Researcher: The target is a ribbon-helix-helix domain-containing protein from Gammaproteobacteria.

Target sequence: MCTVFSGQNPFNYTSSARSLRICGHVTSIRLENKFWEILENLASTQEKTLGQFISKLYMEALDHQIDMKNFSSLLRCSCLIHLENTLGQVSAA

Starting minibinder: HEEEEEEEELLEKLRRIFKDLQSLRKILDVMKKEFAKDAKKYSPEEVKEIEEFLKDKDERIDKLLKEVEKLQ

Backbone model:
Amino acid sequence: MCTVFSGQNPFNYTSSARSLRICGHVTSIRLENKFWEILENLASTQEKTLGQFISKLYMEALDHQIDMKNFSSLLRCSCLIHLENTLGQVSAA
Amino acid sequence: HEEEEEEEELLEKLRRIFKDLQSLRKILDVMKKEFAKDAKKYSPEEVKEIEEFLKDKDERIDKLLKEVEKLQ
């Protein structure tokens, strides 16, 4: 519980459910709002809408028989991988 | 001026990464606390997987924060 620490914005740490069209199906996904922000940036970097990007990840998860509970963890991992890759690009410059 | 523009873009990316990593660190801390409260609701295999996931991400975030600080 970190909702009242030193003027931190608690909205980033609360979760929001979003209904997204993923692979032609409307699906509700709940993630912390900061992860939604990073996922939106990640999708934009790949010239995809958020739905297109998440659909790509969803198809990969289906091939590995991952349920939706594990899919949220996959999305969180994707944010970290994105940050790692971006840092690698800056360091390689 | 092209070299200066590329450097400024790289610096802005670094600032954004640093802020995002600090935010993710705080989210990870919240996730650890919430998991500890509710660990009994998970199977032993799920508990092990969640603990390994949280530890791995904690270590990666710490490493990345140190790397960003070196580049600034």

Modeller: All structures and binding outcomes here come from computed models of the complex, and none is measured.

Researcher: What happens with K13H/L64R, one mutation in each binder helix?

Modeller: The modelled interface deteriorates. Originally, binder K13 rests against target T86, and binder L64 against target E84 and L87. The variant cannot be placed reliably on the target, so its contacts are unknown. Arginine may be too long and polar beside L87, but either mutation could be responsible.

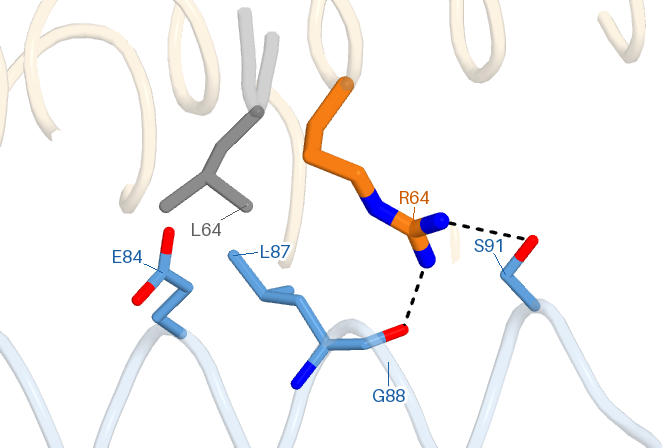
Binder L64R near target E84, L87, G88 and S91, with the old side chain gray, the new one orange and target residues blue. Throughout, dashed lines are the polar contacts of just the one model drawn; the text follows the consensus of the predictions, so the two can differ.

Researcher: And K57N, in the binder's second helix?

Modeller: This improves the modelled interface and becomes the working design. Asparagine keeps lysine's contact with target L80, and binder R60 now reaches L80 too, although binder K13 and L14 lose touch with target T86 and V90. A shorter, uncharged side chain may let its neighbours settle around that leucine.

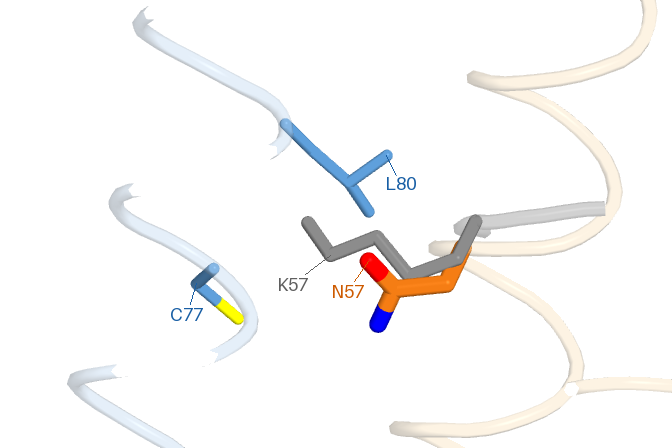
Binder K57N beside target C77 and L80.

Researcher: What does I17Q do in the first helix?

Modeller: The modelled interface deteriorates sharply. Binder I17 lies against target T86 and L87, whereas glutamine leaves no dependable binding arrangement. The likely reason is that a polar amide is a poor substitute for a branched hydrocarbon on this largely nonpolar surface.

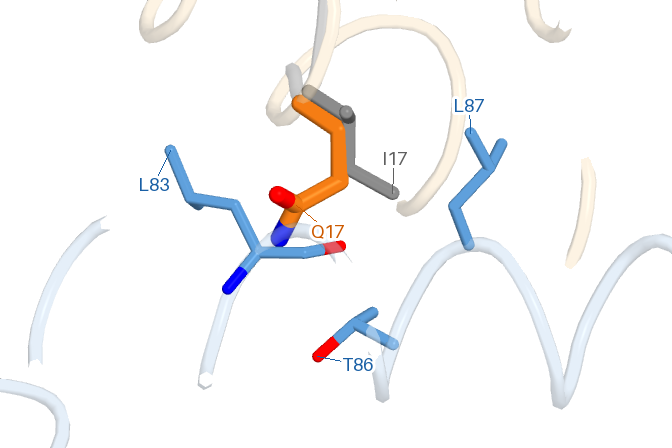
Binder I17Q with target L83, T86 and L87.

Researcher: How about two alanines, K26A/I61A?

Modeller: The modelled interface deteriorates. Binder position 26 trades target Y13 for Q8, and position 61, which sat against target L80, now only grazes it. Binder I27 and V30 pick up target N12 and Y13, while binder D20 loses target I38. Leaving L80 less covered is a plausible cost, though the two truncations cannot be separated.

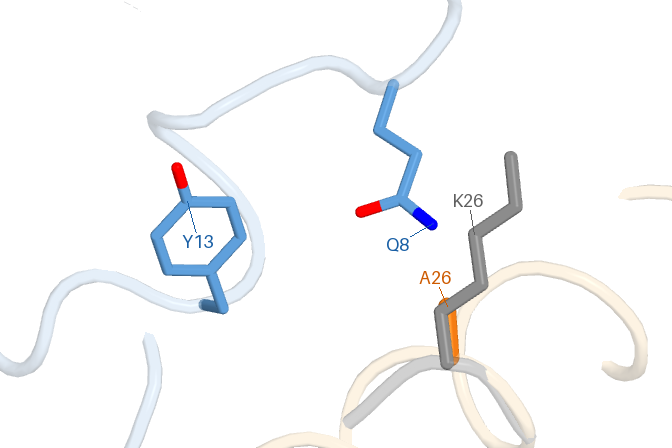
Binder K26A near target Q8 and Y13.

Researcher: What about K63E/E67L in the second helix?

Modeller: With that pair, the modelled interface deteriorates. Binder K63 forms a salt bridge with target E84, and glutamate, which shares E84's charge, finds no lasting partner. Binder L67 simply keeps the old contact with target L87. Binder L24, I27 and M31 also lose target L80, F35 and R76, respectively. The charge reversal is a reasonable suspect, but it is not tested alone.

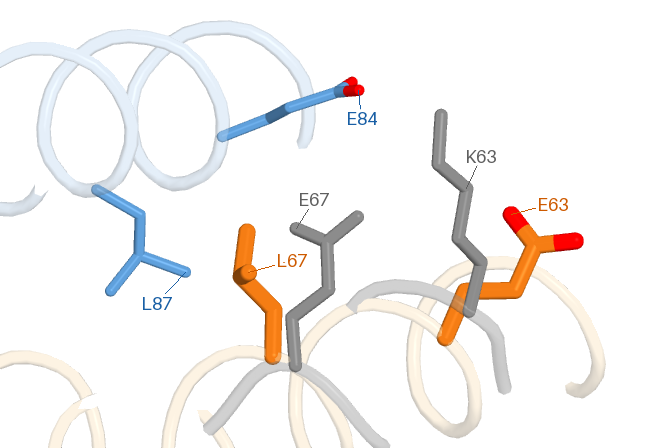
Binder K63E and E67L with target E84 and L87.

Researcher: How does R16H/L64W fare?

Modeller: The modelled interface deteriorates. Binder R16's salt bridge to target E37 disappears with histidine, which is shorter and mostly neutral. Tryptophan at 64 extends from target E84 to L80 and L87, and some contacts appear elsewhere, but binder D20, L21 and L24 lose target I38, L83 and L80. The big ring may gain its reach by displacing the first helix, or the missing salt bridge may be the greater cost.

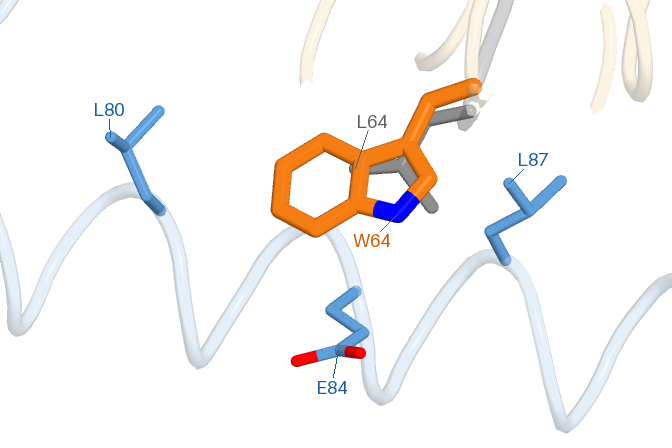
Binder L64W among target L80, E84 and L87.

Researcher: And E67N alone?

Modeller: Here the modelled interface deteriorates. Binder E67 leans on target L87, which asparagine scarcely reaches. Glutamate's extra methylene probably supplies useful nonpolar contact, and asparagine is also less favourable in a helix.

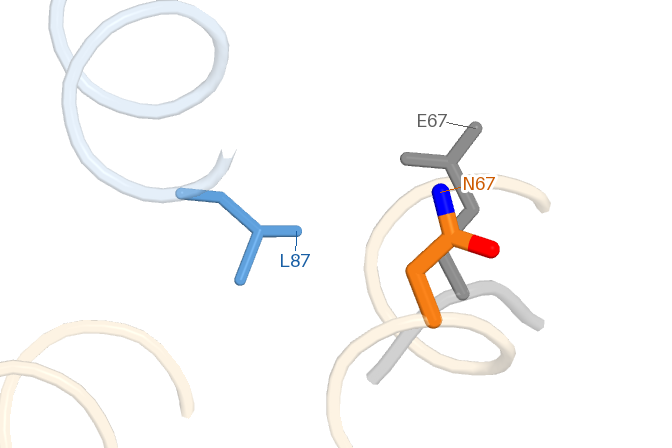
Binder E67N next to target L87.

Researcher: What comes of S23I/E67K?

Modeller: The modelled interface holds about level, so neither mutation is carried forward. Binder S23 touches target K34, and isoleucine adds N12 and Y13. Lysine at 67 retains target L87 despite the reversed charge, suggesting that length matters for that contact. Meanwhile, binder D20 loses target L83 and binder I27 loses target K34, perhaps offsetting the gains.

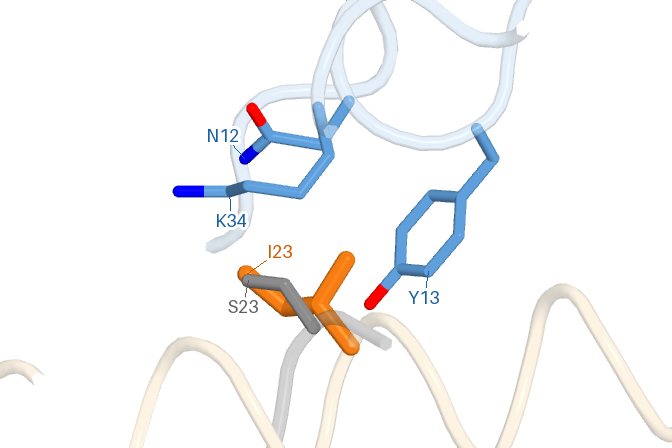
Binder S23I with target N12, Y13 and K34.

Researcher: What is the effect of I27N/N57V?

Modeller: A large deterioration of the modelled interface. Binder I27 nestles among target Y13, E32, K34 and F35, and binder N57 meets target L80. The variant has no trustworthy placement. A small polar group probably suits those aromatic rings poorly, though valine, branched close to the backbone, could also disturb the second helix.

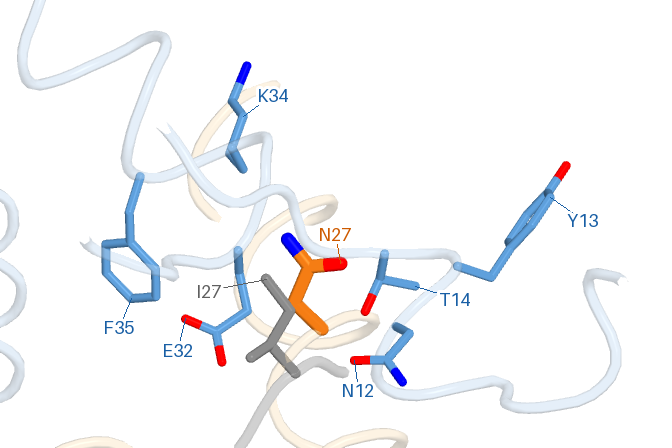
Binder I27N near target Y13, E32, K34 and F35.

Researcher: And L71F, near the binder's C-terminus?

Modeller: The modelled interface deteriorates. Leucine and phenylalanine both touch target S91, so the ring gains no new partner, and the contacts do not explain the decline.

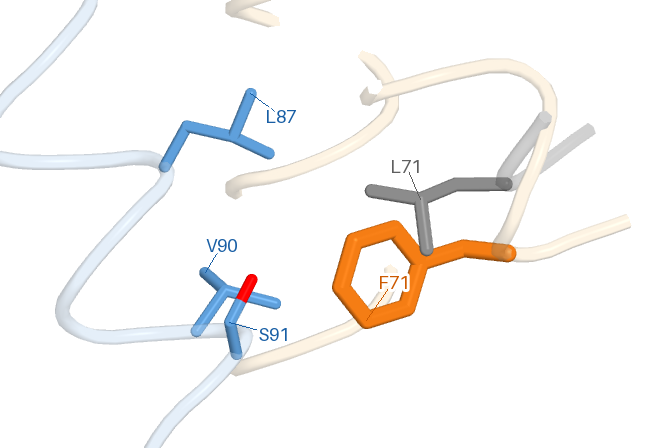
Binder L71F beside target L87, V90 and S91.

Researcher: What does I27Q do by itself?

Modeller: It makes the modelled interface deteriorate. Glutamine keeps target E32 but gives up Y13, K34 and F35. Binder K26 and F53 also lose target Y13 and S73, while binder L14 regains target V90. This single mutation supports the inference that the aromatic patch needs a hydrophobic partner at 27.

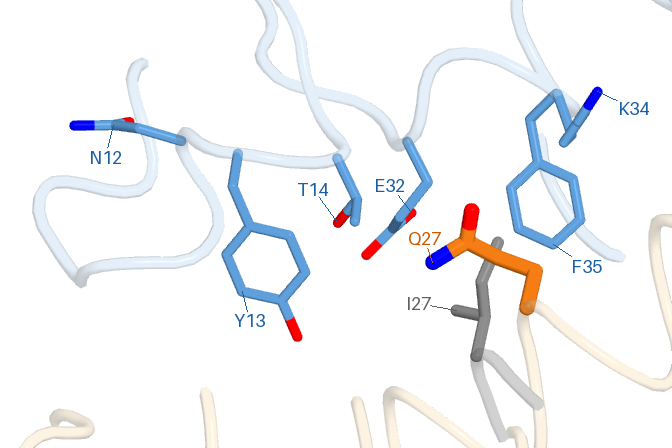
Binder I27Q with target Y13, E32, K34 and F35.

Researcher: How about R16K/S23I, both in the first helix?

Modeller: The modelled interface improves, and both mutations join K57N in the working design. Binder K16 preserves the salt bridge to target E37, despite lying near the positive target K34. Binder I23 keeps K34 and adds target N12, presumably because it offers more surface than serine. Binder D20 loses target I38 and L83, and binder L24 loses target L80. Since S23I made no clear difference when paired with E67K, the credit belongs to this combination.

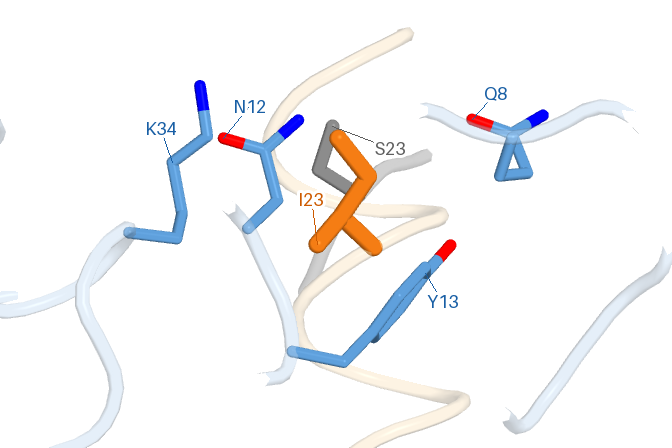
Binder S23I near target Q8, N12, Y13 and K34.

Researcher: What about L10H, toward the start of that helix?

Modeller: The modelled interface is essentially unchanged, and leucine stays. Binder L10 touches A93, the target's last residue, and histidine reaches target V90 as well. This edge of the site seems to tolerate a more polar side chain.

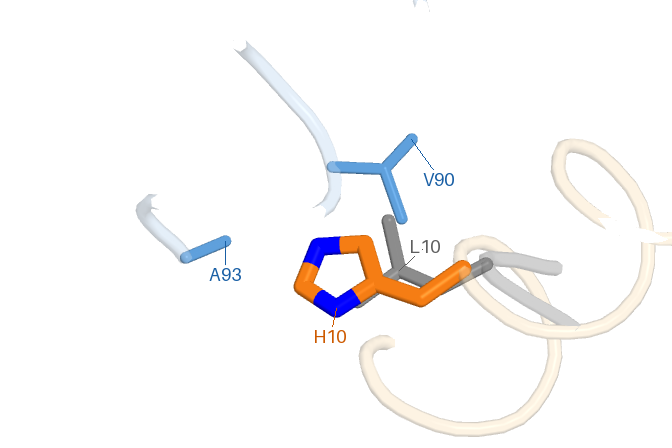
Binder L10H beside target V90 and A93.

Researcher: And L64Y?

Modeller: The modelled interface deteriorates severely. Binder L64 rests on target E84, but with tyrosine the complex has no convincing arrangement. Arginine and tryptophan here also appeared in poorer variants, each alongside another mutation. All are larger than leucine, so space is probably limited.

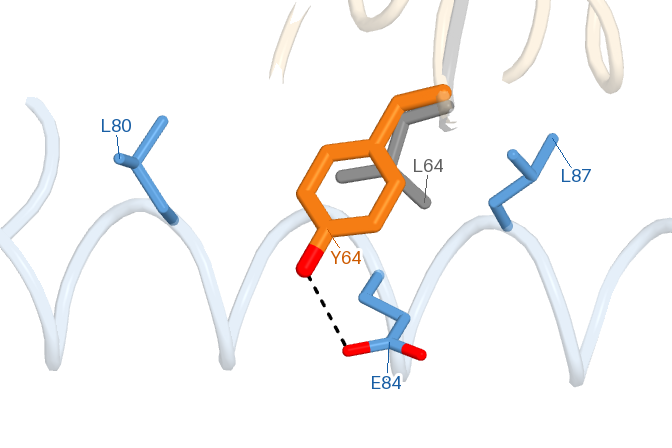
Binder L64Y with target L80, E84 and L87.

Researcher: What happens with L24I/E52R?

Modeller: There is little change in the modelled interface, and the pair is not kept. At binder position 24, isoleucine retains target F35 but exchanges K34 and I38 for L80. Position 52 makes no consistent target contact with either charge. Binder K26 gains target Y13, while binder K63 loses its salt bridge to target E84. Either hydrophobic isomer appears workable at 24.

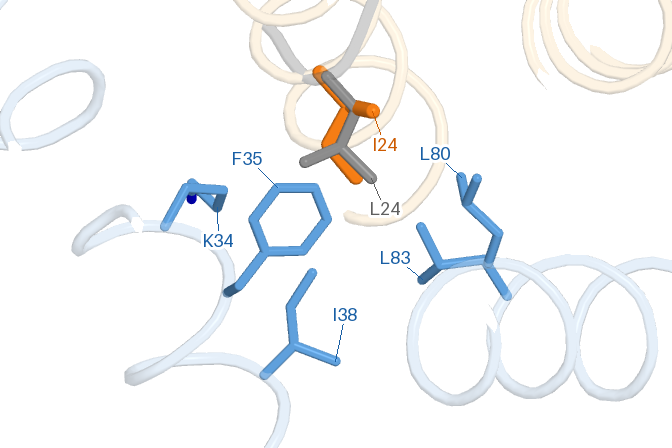
Binder L24I among target K34, F35, I38, L80 and L83.

Researcher: How does L10K/F53W turn out?

Modeller: The modelled interface improves, making this the working design. Binder position 10 shifts from target A93 to V90. Tryptophan at 53 meets the same target residues as phenylalanine, S73, R76 and C77, and binder L24 recovers target L80. The broader ring may cover that patch more fully, while lysine's hydrocarbon stem can lie on V90 with its charge exposed. Their separate contributions are unknown.

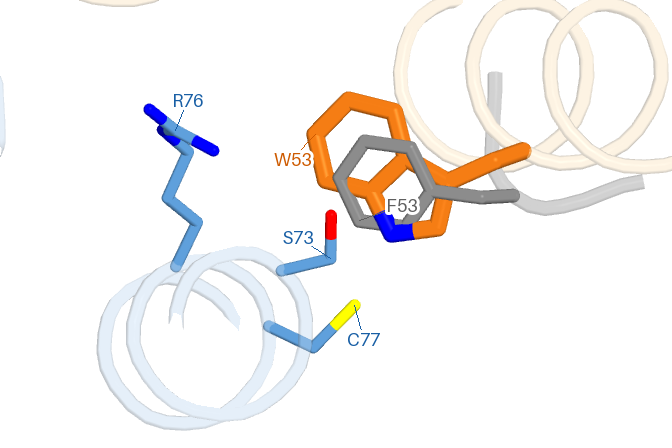
Binder F53W against target S73, R76 and C77.

Researcher: And V30D/K41D?

Modeller: The modelled interface stays much the same, so the working design stands. Neither binder position holds a steady contact with the target before or after, which probably explains why the added negative charge matters little.

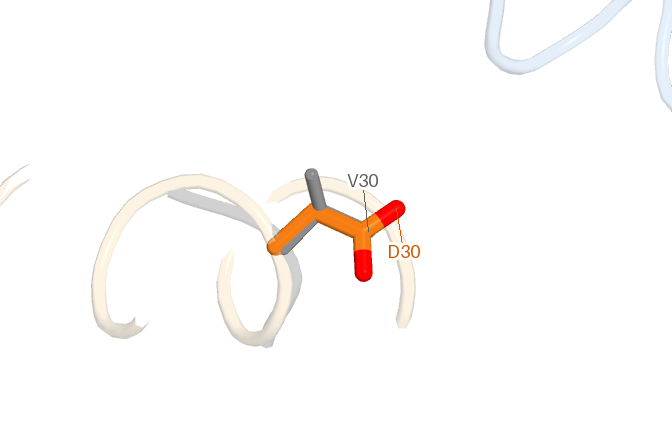
Binder V30D, with no target residue close enough to be drawn.

Researcher: Which design is best overall?

Modeller: The one carrying L10K/R16K/S23I/F53W/K57N. Its modelled interface is greatly improved over the start and is predicted with confidence.

Final sequence: HEEEEEEEEKLEKLRKIFKDLQILRKILDVMKKEFAKDAKKYSPEEVKEIEEWLKDNDERIDKLLKEVEKLQ

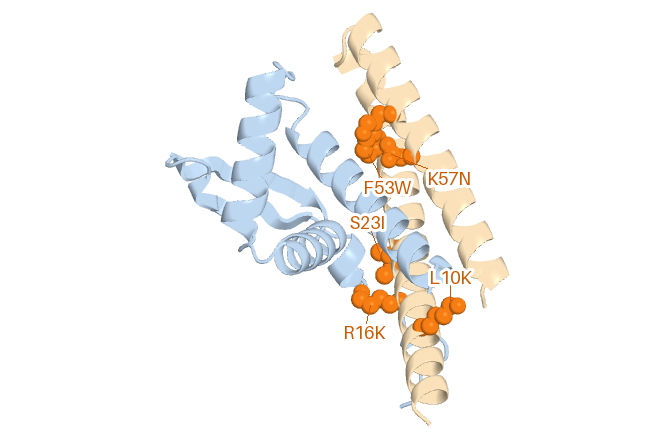
The whole final complex, with the target pale blue, the binder pale orange and side chains that differ from the start as orange spheres.

Researcher: So what does this target want from a binder?

Modeller: The predictions favour hydrophobic side chains along the binder's first helix: I17 against target T86 and L87, I27 against target Y13 and F35, and leucine or isoleucine at 24 by target F35 and L80. Single mutations give the clearest evidence for 17 and 27, where polar replacements are best avoided.

On the second helix, they favour asparagine over lysine at 57, with binder R60 and I61 helping to cover target L80. Position 64 does best as leucine, without extra bulk. Shortening 67 to asparagine or enlarging 71 to phenylalanine is disfavoured. Binder W53, against target S73, R76 and C77, is supported in combination with K10, as is binder I23, by target N12 and K34, in combination with K16.

Around that core, the models pair binder K16 with target E37, binder D20 with target K34, and binder R60 with target E84. Positive charge at 16 and 63 looks worth keeping, though that rests on double mutations, while 30, 41 and 52 appear tolerant. Above all, the predictions favour side chains that fit without displacing their neighbours, since reaching more target residues does not by itself improve the modelled interface.